The target was the hypersensitive response-inducing protein from a fungus of the Sordariomyceta.

Target sequence: MQFFATALLAASAVSAAAIKRDVVFSVSDFSAACIAHSTQCSYSFGVIQPGTMETTPVTCSAMVTANNDGTLPDVTDGTCENSSRTWTVTRGDAGLLFTVSQQVTPSSAQSGSYTIPSSDLTKSDAPNAAVESYTGPTAFDLQ

Starting minibinder sequence: DSRRRFLMIWVQEAIEFIEQGNVPDAEMIELIEYIIYRMERAGVARRLAREFKRQYRRDPKDRRAWLALLRRLLAELSQ

Predicted structure:
Amino acid sequence: MQFFATALLAASAVSAAAIKRDVVFSVSDFSAACIAHSTQCSYSFGVIQPGTMETTPVTCSAMVTANNDGTLPDVTDGTCENSSRTWTVTRGDAGLLFTVSQQVTPSSAQSGSYTIPSSDLTKSDAPNAAVESYTGPTAFDLQ
Amino acid sequence: DSRRRFLMIWVQEAIEFIEQGNVPDAEMIELIEYIIYRMERAGVARRLAREFKRQYRRDPKDRRAWLALLRRLLAELSQ
């Protein structure tokens, strides 16, 4: 339960305050795949702040060198077109932690995250071209 | 409360950022979108929030208009 999110849930239908985290960003057209017979992987997505005056998703992408085992690499310095938004990908035990941040003053930022579960990451069976790609939903929220 | 206090800080820094002159239009517009959202979430300055939305629809790149609105917002939050 978070103090900076709108509260949710407690009980029941009556006084529930299950703390639901605010959606910070909505992602669309998400794709991530390492390219067969290449050293490169591609990340691409659109991102928008829901509930604001913004109506057109910001486009974000990167081509990054794959891990030696053909898996999707971490990204530490992801950028977006014509935007202050940045993004990161960090592999952990549960999958890939995907985070988008937007600077809101010189000294402060807002961030939202989604953990891409390992079950949405698929390696191809091709000999000599086993590469990882994302096979889950192409739209999801960052909290 | 803390929402009002954080909004005051964000508004003051936004004024300084825009006044220093080298903010790209896209970054300024993202900042304004965020401030409007926070005003509504905090339930403060509702009349002024409508003026911010009107200005956004009229000309979101008008830096002088944004500075004037932000200064009015800061004054209201500082009461």
């Amino acid at each position: 339960m978070q103090f900076f999110a709108t509260a949710l849930l407690a009980a029941s239908a009556v006084s529930a305050a299950a703390i639901k985290r605010d959606v910070v960003f909505s992602v669309s057209d998400f794709s991530a795949a390492c390219i067969a017979h290449s050293t490169q992987c591609s990340y691409s997505f659109g991102v928008i702040q829901p509930g604001t005056m913004e109506t057109t998703p910001v486009t974000c992408s990167a081509m990054v060198t794959a891990n030696n085992d053909g898996t999707l690499p971490d990204v530490t310095d992801g950028t977006c077109e014509n935007s202050s938004r940045t993004w990161t990908v960090t592999r952990g035990d549960a999958g890939l932690l995907f985070t988008v941040s937007q600077q809101v003053t010189p000294s402060s930022a807002q961030s939202g995250s989604y953990t891409i579960p390992s079950s949405d990451l698929t390696k191809s069976d091709a000999p000599n071209a086993a590469v990882e790609s994302y096979t889950g939903p192409t739209a999801f929220d960052l909290q | 409360d803390s929402r009002r206090r954080f909004l005051m800080i964000w508004v003051q820094e936004a004024i300084e950022f825009i006044e220093q002159g080298n903010v790209p239009d896209a970054e300024m517009i993202e900042l304004i979108e965020y401030i409007i959202y926070r005003m509504e979430r905090a339930g403060v300055a509702r009349r002024l929030a409508r003026e911010f939305k009107r200005q956004y629809r009229r000309d979101p790149k008008d830096r002088r208009a944004w500075l004037a609105l932000l200064r009015r917002l800061l004054a209201e939050l500082s009461q």

Every structure and every change in binding described here came from a computer prediction of the complex, and none was measured.

The first design carried E27T/E30W/L31Y, and its predicted affinity was far lower than that of the starting sequence. All three positions lay on the binder's second helix. Glu27 had rested against the target's Ser84, Glu30 had hydrogen-bonded to the target's Ser83 and Ser84, and Leu31 had touched the target's Val104. The variant could not be placed reliably on the target. Losing the Glu30 hydrogen bonds to a bulky tryptophan was a plausible cause, though the three replacements could not be separated. The starting sequence remained the parent sequence, meaning the best so far and the one on which the next design was built.

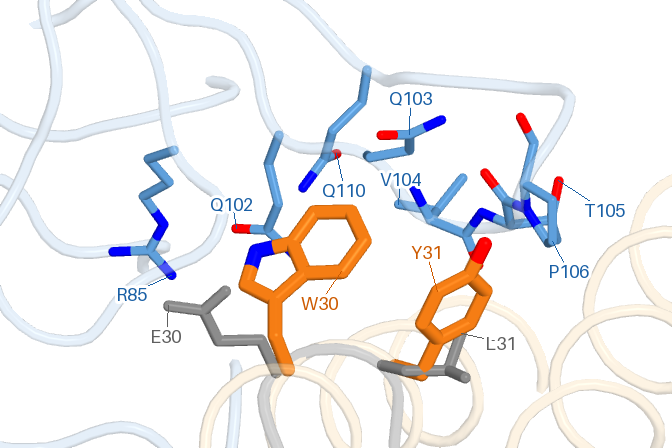
E30W/L31Y laid onto the parent's pose near target Gln102 to Pro106, with old side chains in gray, new ones in orange and target residues in blue. Here and below, any dashes link polar atoms that lie close in one sampled model; the text counts only contacts that most of the models share.

The next design, K53N, was strongly disfavored by the calculation. Lys53, on the binder's third helix, had lain against the target's Met53, and with asparagine there no dependable binding arrangement emerged. Lysine has a long hydrocarbon stem beneath its charge, and a short polar amide probably could not cover the methionine in the same way.

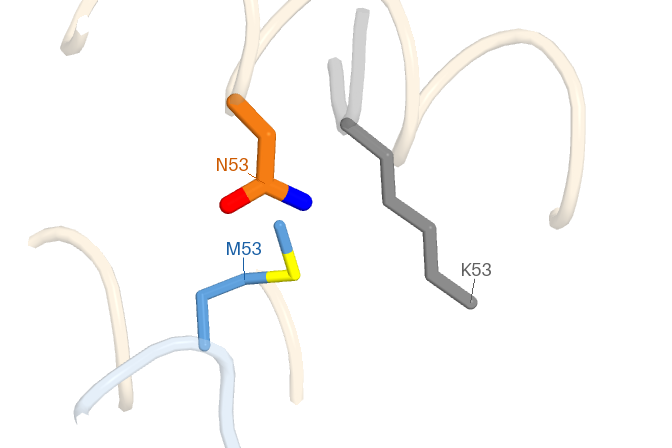
K53N laid onto the parent's pose beside target Met53.

With A14V, predicted affinity increased. Ala14, on the binder's first helix, had made no steady contact, whereas valine just reached the target's Pro106. The binder's Leu31 also gained contact with target Gln103 and Thr105, while its Glu13 and Tyr34 lost some packing. A slightly larger nonpolar side chain may have helped the binder settle against this stretch of the target. This design became the parent sequence.

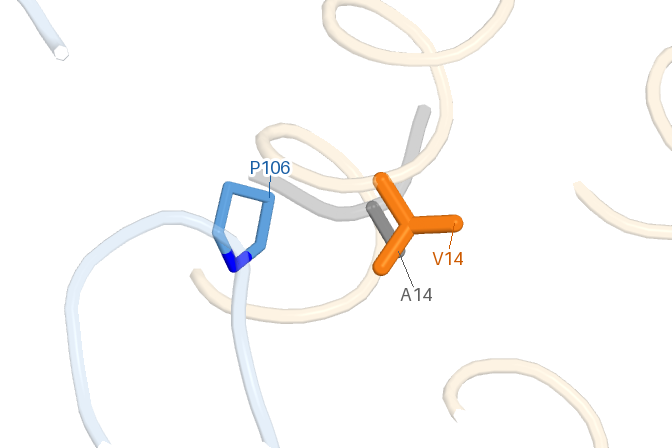
A14V beside target Pro106.

L31F came next, and the calculation favored it. The binder's leucine had contacted target Gln103, Val104 and Thr105, and phenylalanine covered these and extended to Pro106. The binder's Tyr34 picked up target Thr105, although its Glu27 loosened from target Ser84. A broad, nonpolar ring seemed to suit this strand and the proline at its end. Phe31 joined Val14 in the parent sequence.

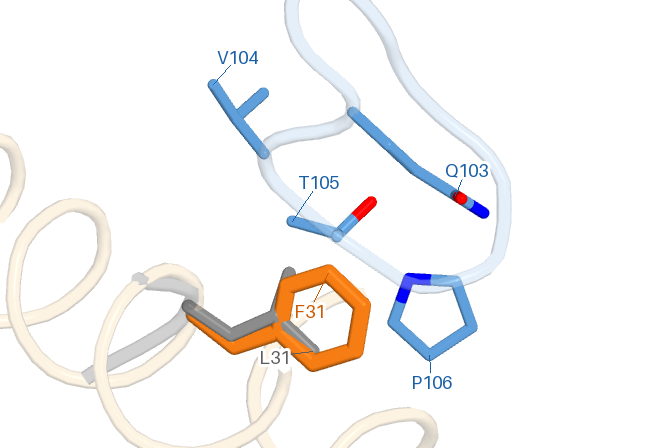
L31F against target Gln103, Val104, Thr105 and Pro106.

For V14I/Y37Q/S78T, predicted affinity was much lower. Tyr37, on the binder's second helix, had leaned on the target's Thr52, but glutamine only skimmed the loop from Gln49 to Thr52, along with Gln110. The binder's Ile14 grazed target Thr105 and Pro106, its position 78 stayed out of contact, and its Glu30 lost packing against target Ser83. Exchanging a firm aromatic contact for glancing ones was the likeliest explanation, although it was not tested alone.

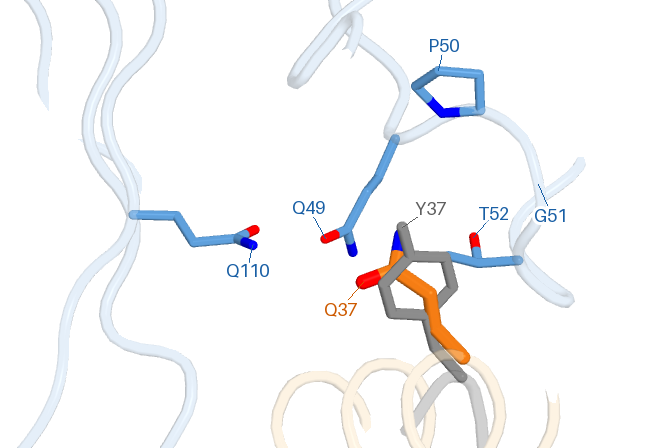
Y37Q near target Gln49, Pro50, Gly51, Thr52 and Gln110.

Predicted affinity also decreased sharply with E27D/F31Y/E33Q. On the binder, Tyr31 kept the contacts of the phenylalanine, and Asp27 still brushed target Ser84 but no longer reached Gln103. Gln33 lay against the target's Glu54, removing a close approach between negative charges, which would normally be helpful. The contacts did not explain so large a loss. One possibility was that the tyrosine hydroxyl was poorly accommodated in a nonpolar spot.

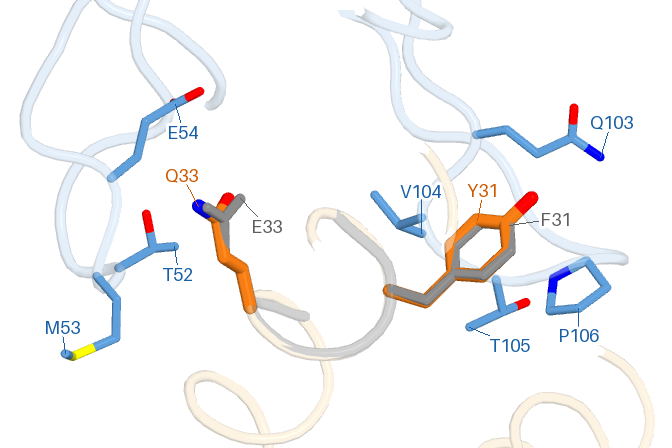
F31Y/E33Q near target Thr52 to Glu54 and Gln103 to Pro106.

The calculation heavily disfavored F17Y/E33Q/Y34E. In the parent, the binder's Phe17 had met target Pro106, its Tyr34 had covered target Val104 and Thr105, and its Glu33 had sat near target Glu54. The variant's position on the target was too uncertain to read new contacts. Putting a carboxylate where a ring had covered a valine looked costly, but the other two replacements may have contributed.

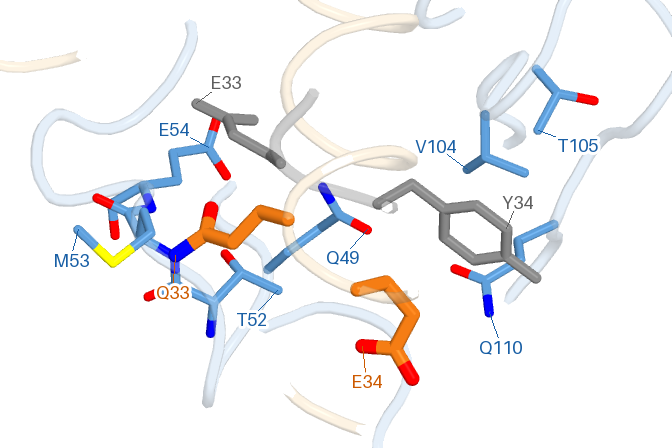
Y34E/E33Q laid onto the parent's pose near target Thr52, Glu54, Val104 and Thr105.

The single replacement E30P gave a far lower predicted affinity. Proline could not reproduce the hydrogen bonds from the binder's Glu30 to target Ser83 and Ser84, including the one to the Ser84 backbone, and no trustworthy complex was obtained. Proline also lacks the backbone NH that a helix needs, so the loss could have reflected a distorted second helix as well as missing bonds.

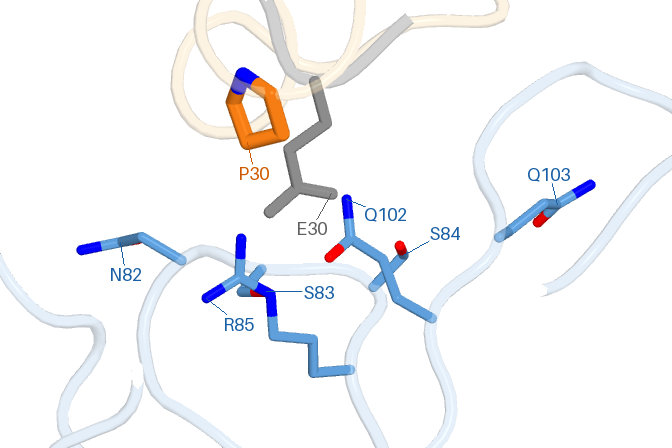
E30P laid onto the parent's pose near target Ser83 and Ser84.

P24D/A26I/E27K raised the predicted affinity. At the start of the binder's second helix, Ala26 had only grazed target Asn82 and Ser83, and isoleucine sat firmly against both. Glu27 had been a marginal contact, whereas lysine lay along target Ser84 and hydrogen-bonded to Gln103. Position 24, in the preceding binder loop, touched the target neither before nor after. Elsewhere, the binder's Tyr37 gained target Gly51 and its Glu30 lost some packing on target Ser83. Fuller coverage of the serine loop probably helped, though no single replacement could be credited. All three entered the parent sequence.

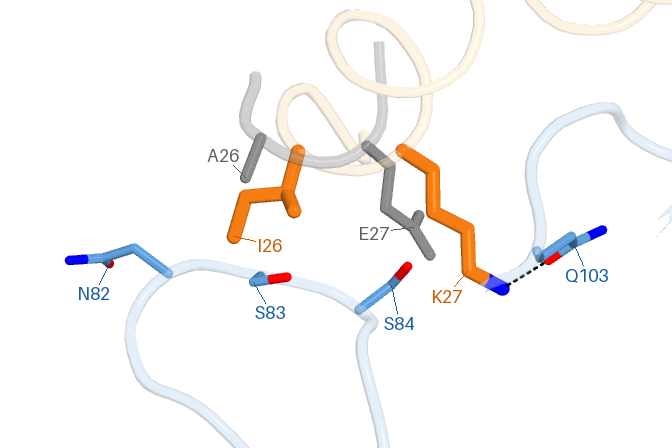
A26I/E27K beside target Asn82, Ser83, Ser84 and Gln103.

With I26V/E30D/F31L, predicted affinity decreased greatly. Each replacement shrank a binder side chain in contact with the target: Ile26 at Asn82 and Ser83, Glu30 at Ser83 and Ser84, and Phe31 along Gln103 to Pro106. No reliable docking resulted. Aspartate kept the charge of glutamate but may have been too short for its hydrogen bonds, and Leu31 undid a replacement that had been favored alone.

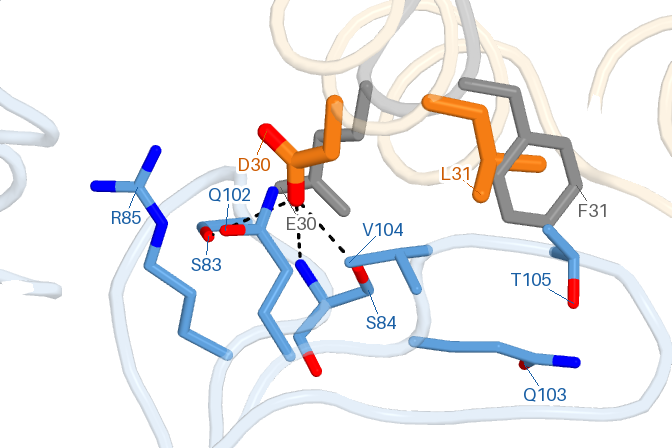
E30D/F31L laid onto the parent's pose near target Ser83, Ser84 and Gln102 to Thr105.

Predicted affinity was higher for R5E/W10A/E33N. The binder's Glu33 had by then only brushed target Glu54. Asparagine instead lay against target Thr52 and hydrogen-bonded to Gln49, Thr52 and the backbone of Met53. A short, neutral amide that both donates and accepts hydrogen bonds seemed well matched to this loop, and the longer glutamine had shown no such bonds earlier. On the binder's first helix, Ala10 still contacted target Thr105 despite the loss of the tryptophan ring, Phe6 now reached it too, and position 5 stayed clear of the target. The binder's Tyr37 let go of target Gly51. Asn33 offered the clearest explanation, but the gain belonged to the set, which was carried into the parent sequence.

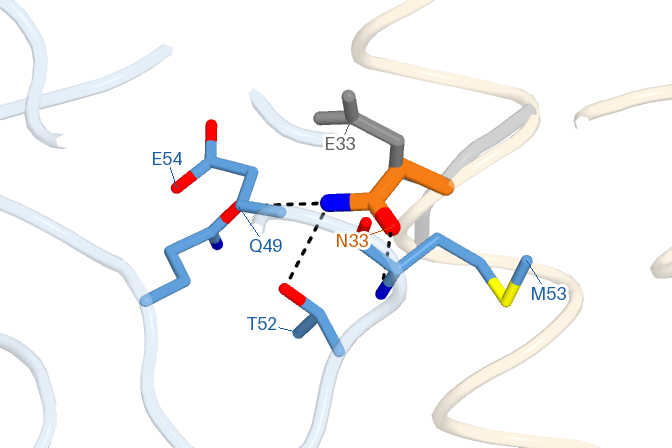
E33N beside target Gln49, Thr52, Met53 and Glu54.

V14M/I26N/K53Y was disfavored by the calculation. The binder's Val14 had been seated against target Pro106, which methionine only just reached. Asn26 and Tyr53 kept the target partners of the residues they replaced, Asn82 and Ser83 for the former and Met53 for the latter. The binder's Phe17 moved onto target Pro106, but its Phe6 and Ala10 both left target Thr105. A poorer seating of the first helix may have accounted for the decrease.

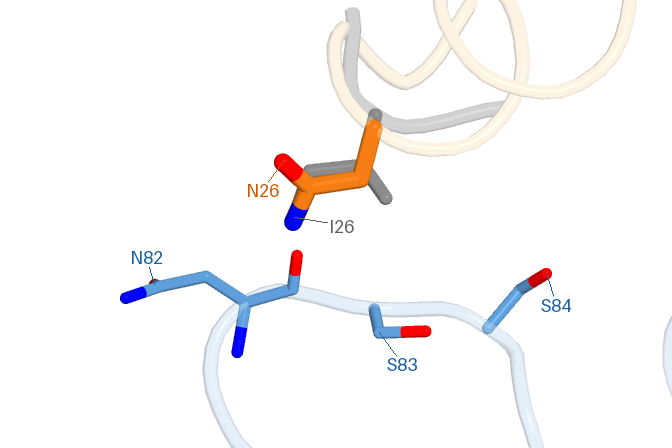
I26N beside target Asn82, Ser83 and Ser84.

A large decrease in predicted affinity followed E13K/F31L/Y34L. The binder's Glu13 had hydrogen-bonded to the side chain and backbone of target Ser107, while lysine merely rested on Thr105 and Pro106. Leu31 reached the same target residues as phenylalanine, but Leu34 held only Val104, giving up Thr105 and Gln110. The binder's Asn33 also lost its bond to target Gln49. Removing a hydrogen-bond acceptor and two aromatic rings together probably weakened both the polar and the nonpolar parts of the interface.

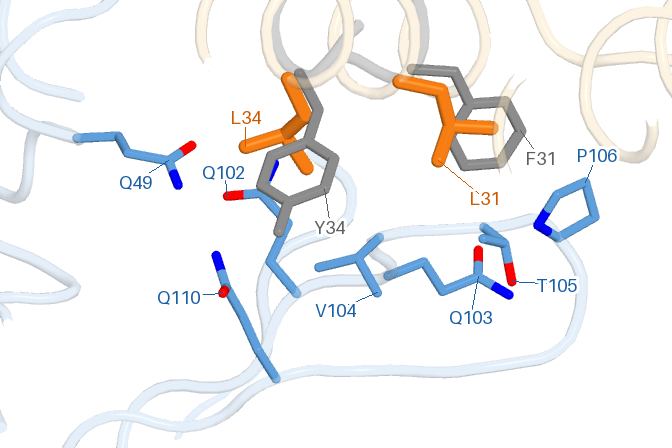
F31L/Y34L near target Gln102 to Pro106 and Gln110.

K27R left predicted affinity essentially unchanged. Like lysine, the binder's arginine lay along target Ser84 and hydrogen-bonded to Gln103, suggesting that either long, basic side chain could serve. The parent sequence kept Lys27.

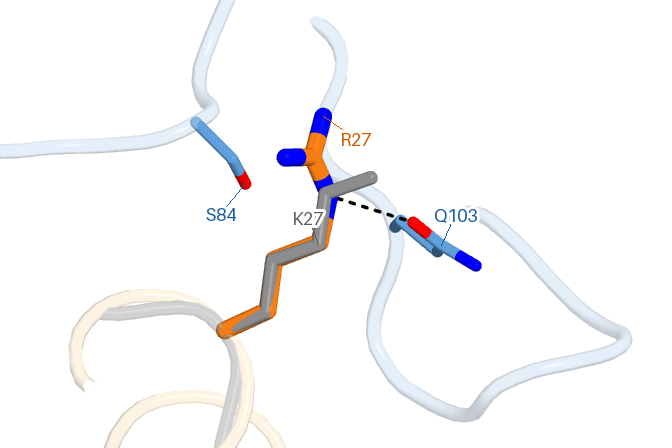
K27R beside target Ser84 and Gln103.

For V14F/E30R/Y34W, the calculation gave a much lower affinity. The binder's Arg30 lost the glutamate's hydrogen bonds and only skimmed target Ser83, Arg85 and Gln102, bringing a positive charge near the target's own arginine. Phe14 left target Pro106 for a faint touch on Val104. Trp34 kept target Val104 and hydrogen-bonded to Gln110, but the binder's positions 6, 10 and 34 all lost target Thr105. The larger side chains may have displaced the binder, and once again a design without Glu30 had fared poorly.

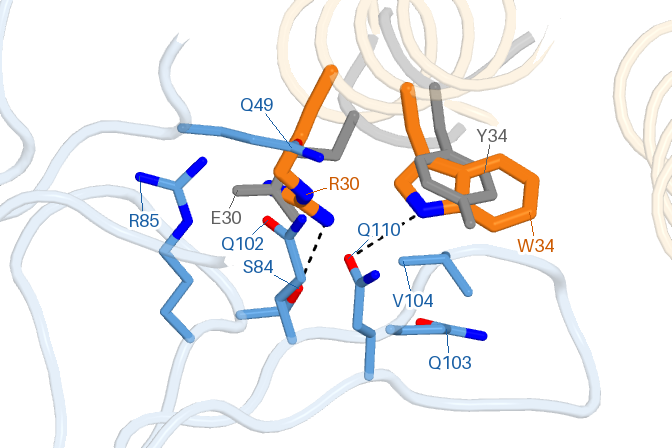
E30R/Y34W near target Ser84, Arg85, Gln102, Val104 and Gln110.

The calculation neither favored nor disfavored V14I/A49V/W66H. The binder's Ile14 sat against target Pro106 as valine had, although its Phe6 slipped off target Thr105. Positions 49 and 66, on the binder's third and fourth helices, made no steady target contact. Isoleucine thus appeared acceptable at position 14, which pointed further toward Y37Q as the cause of the loss with V14I/Y37Q/S78T, albeit in a different parent. These replacements were not kept.

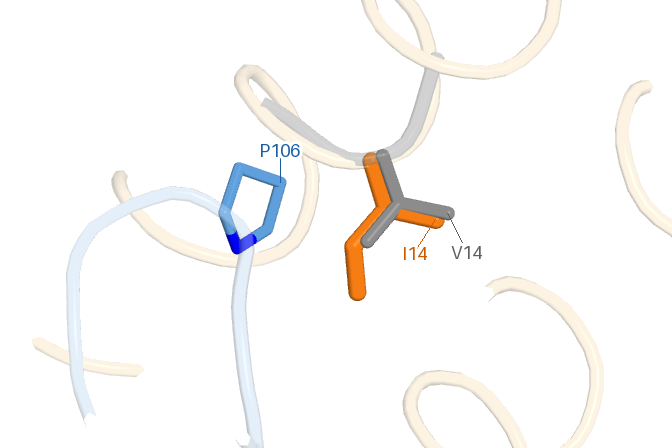
V14I beside target Pro106.

With S2P, predicted affinity stayed about the same. Neither residue contacted the target from this position at the very start of the binder's first helix, where proline is generally easier to accommodate than deeper within a helix. Ser2 was retained.

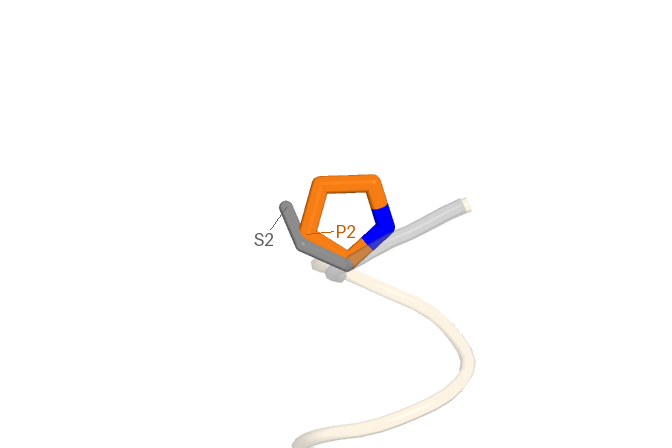
S2P, with no target residue close enough to be drawn.

E13D made no appreciable difference to predicted affinity. The binder's aspartate still touched target Pro106 and hydrogen-bonded to Ser107, though no longer to its backbone, and the binder's Phe17 gained contact with target Pro106. A shorter acid evidently sufficed here, and the parent sequence stayed as it was.

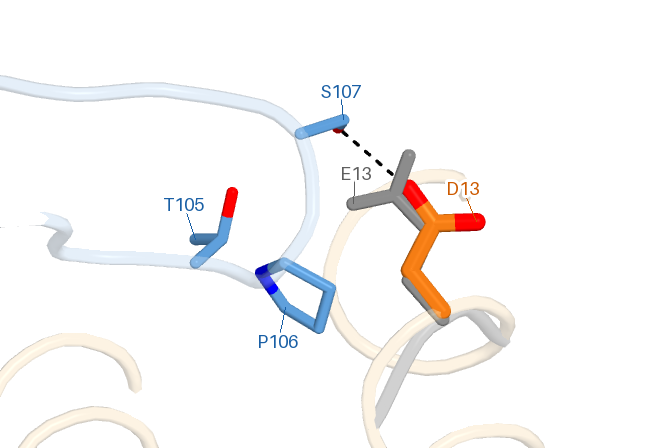
E13D beside target Thr105, Pro106 and Ser107.

Predicted affinity was about level for R57L as well. On the binder's third helix, leucine lay against target Met53 just as arginine had. This suggested that the contact relied on hydrocarbon surface more than on charge. The replacement was not carried forward.

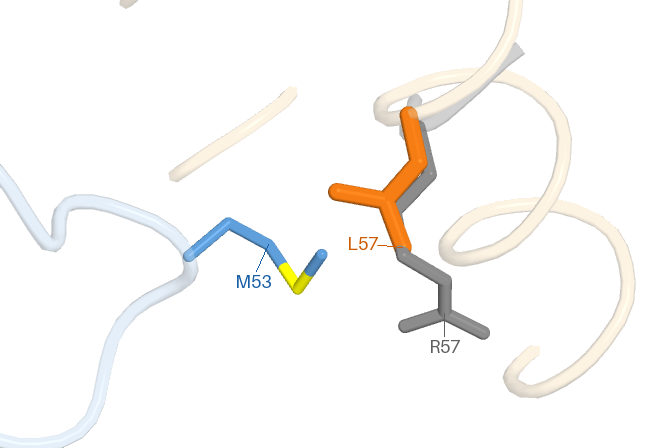
R57L beside target Met53.

The best design overall was therefore the one completed by R5E/W10A/E33N, which differed from the start by R5E/W10A/A14V/P24D/A26I/E27K/L31F/E33N. Its predicted affinity was far higher than that of the starting sequence, and its interface was modelled with confidence.

Final sequence: DSRREFLMIAVQEVIEFIEQGNVDDIKMIEFINYIIYRMERAGVARRLAREFKRQYRRDPKDRRAWLALLRRLLAELSQ

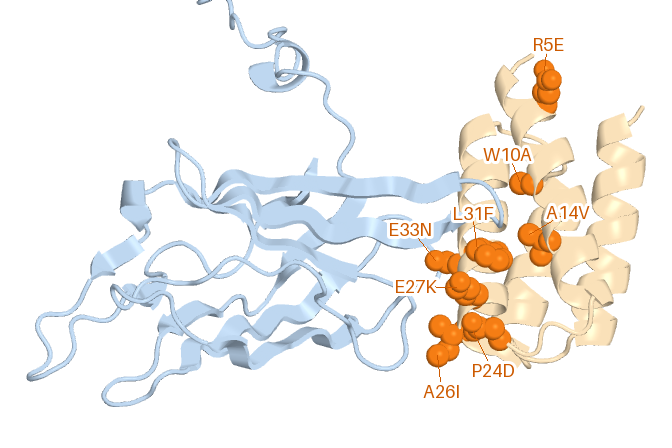
The whole final complex, with the target in pale blue, the binder in pale orange and side chains that differ from the start as orange spheres.

Taken together, the predictions favored a binder that engaged three parts of this target. Along target Gln103 to Pro106, they favored nonpolar cover from the binder's Phe31 and Tyr34, supported by Phe6, Ala10 and a compact, branched valine or isoleucine at position 14. Beside these, an acid at binder position 13, either glutamate or aspartate, bonded to target Ser107. At the target's Asn82 to Ser84 loop, they favored the binder's Glu30 as a hydrogen-bond acceptor, with isoleucine at 26 and lysine or arginine at 27 reaching target Gln103. At the target's Gln49 to Met53 loop, they favored a small neutral amide at binder position 33, tyrosine at 37 against target Thr52, and hydrocarbon surface around target Met53 from the binder's Ile36, Lys53, Tyr56 and arginine or leucine at 57.

The clearest things to avoid were proline at binder position 30 and asparagine at 53, each strongly disfavored on its own. Every design that replaced Glu30, Tyr34 or Tyr37 had a far lower predicted affinity, as did those with tyrosine or a return to leucine at 31 or lysine at 13, and designs with methionine or phenylalanine at 14 were also disfavored. Most of that evidence came from combined replacements, so it supported keeping these binder residues without establishing how much each contributed.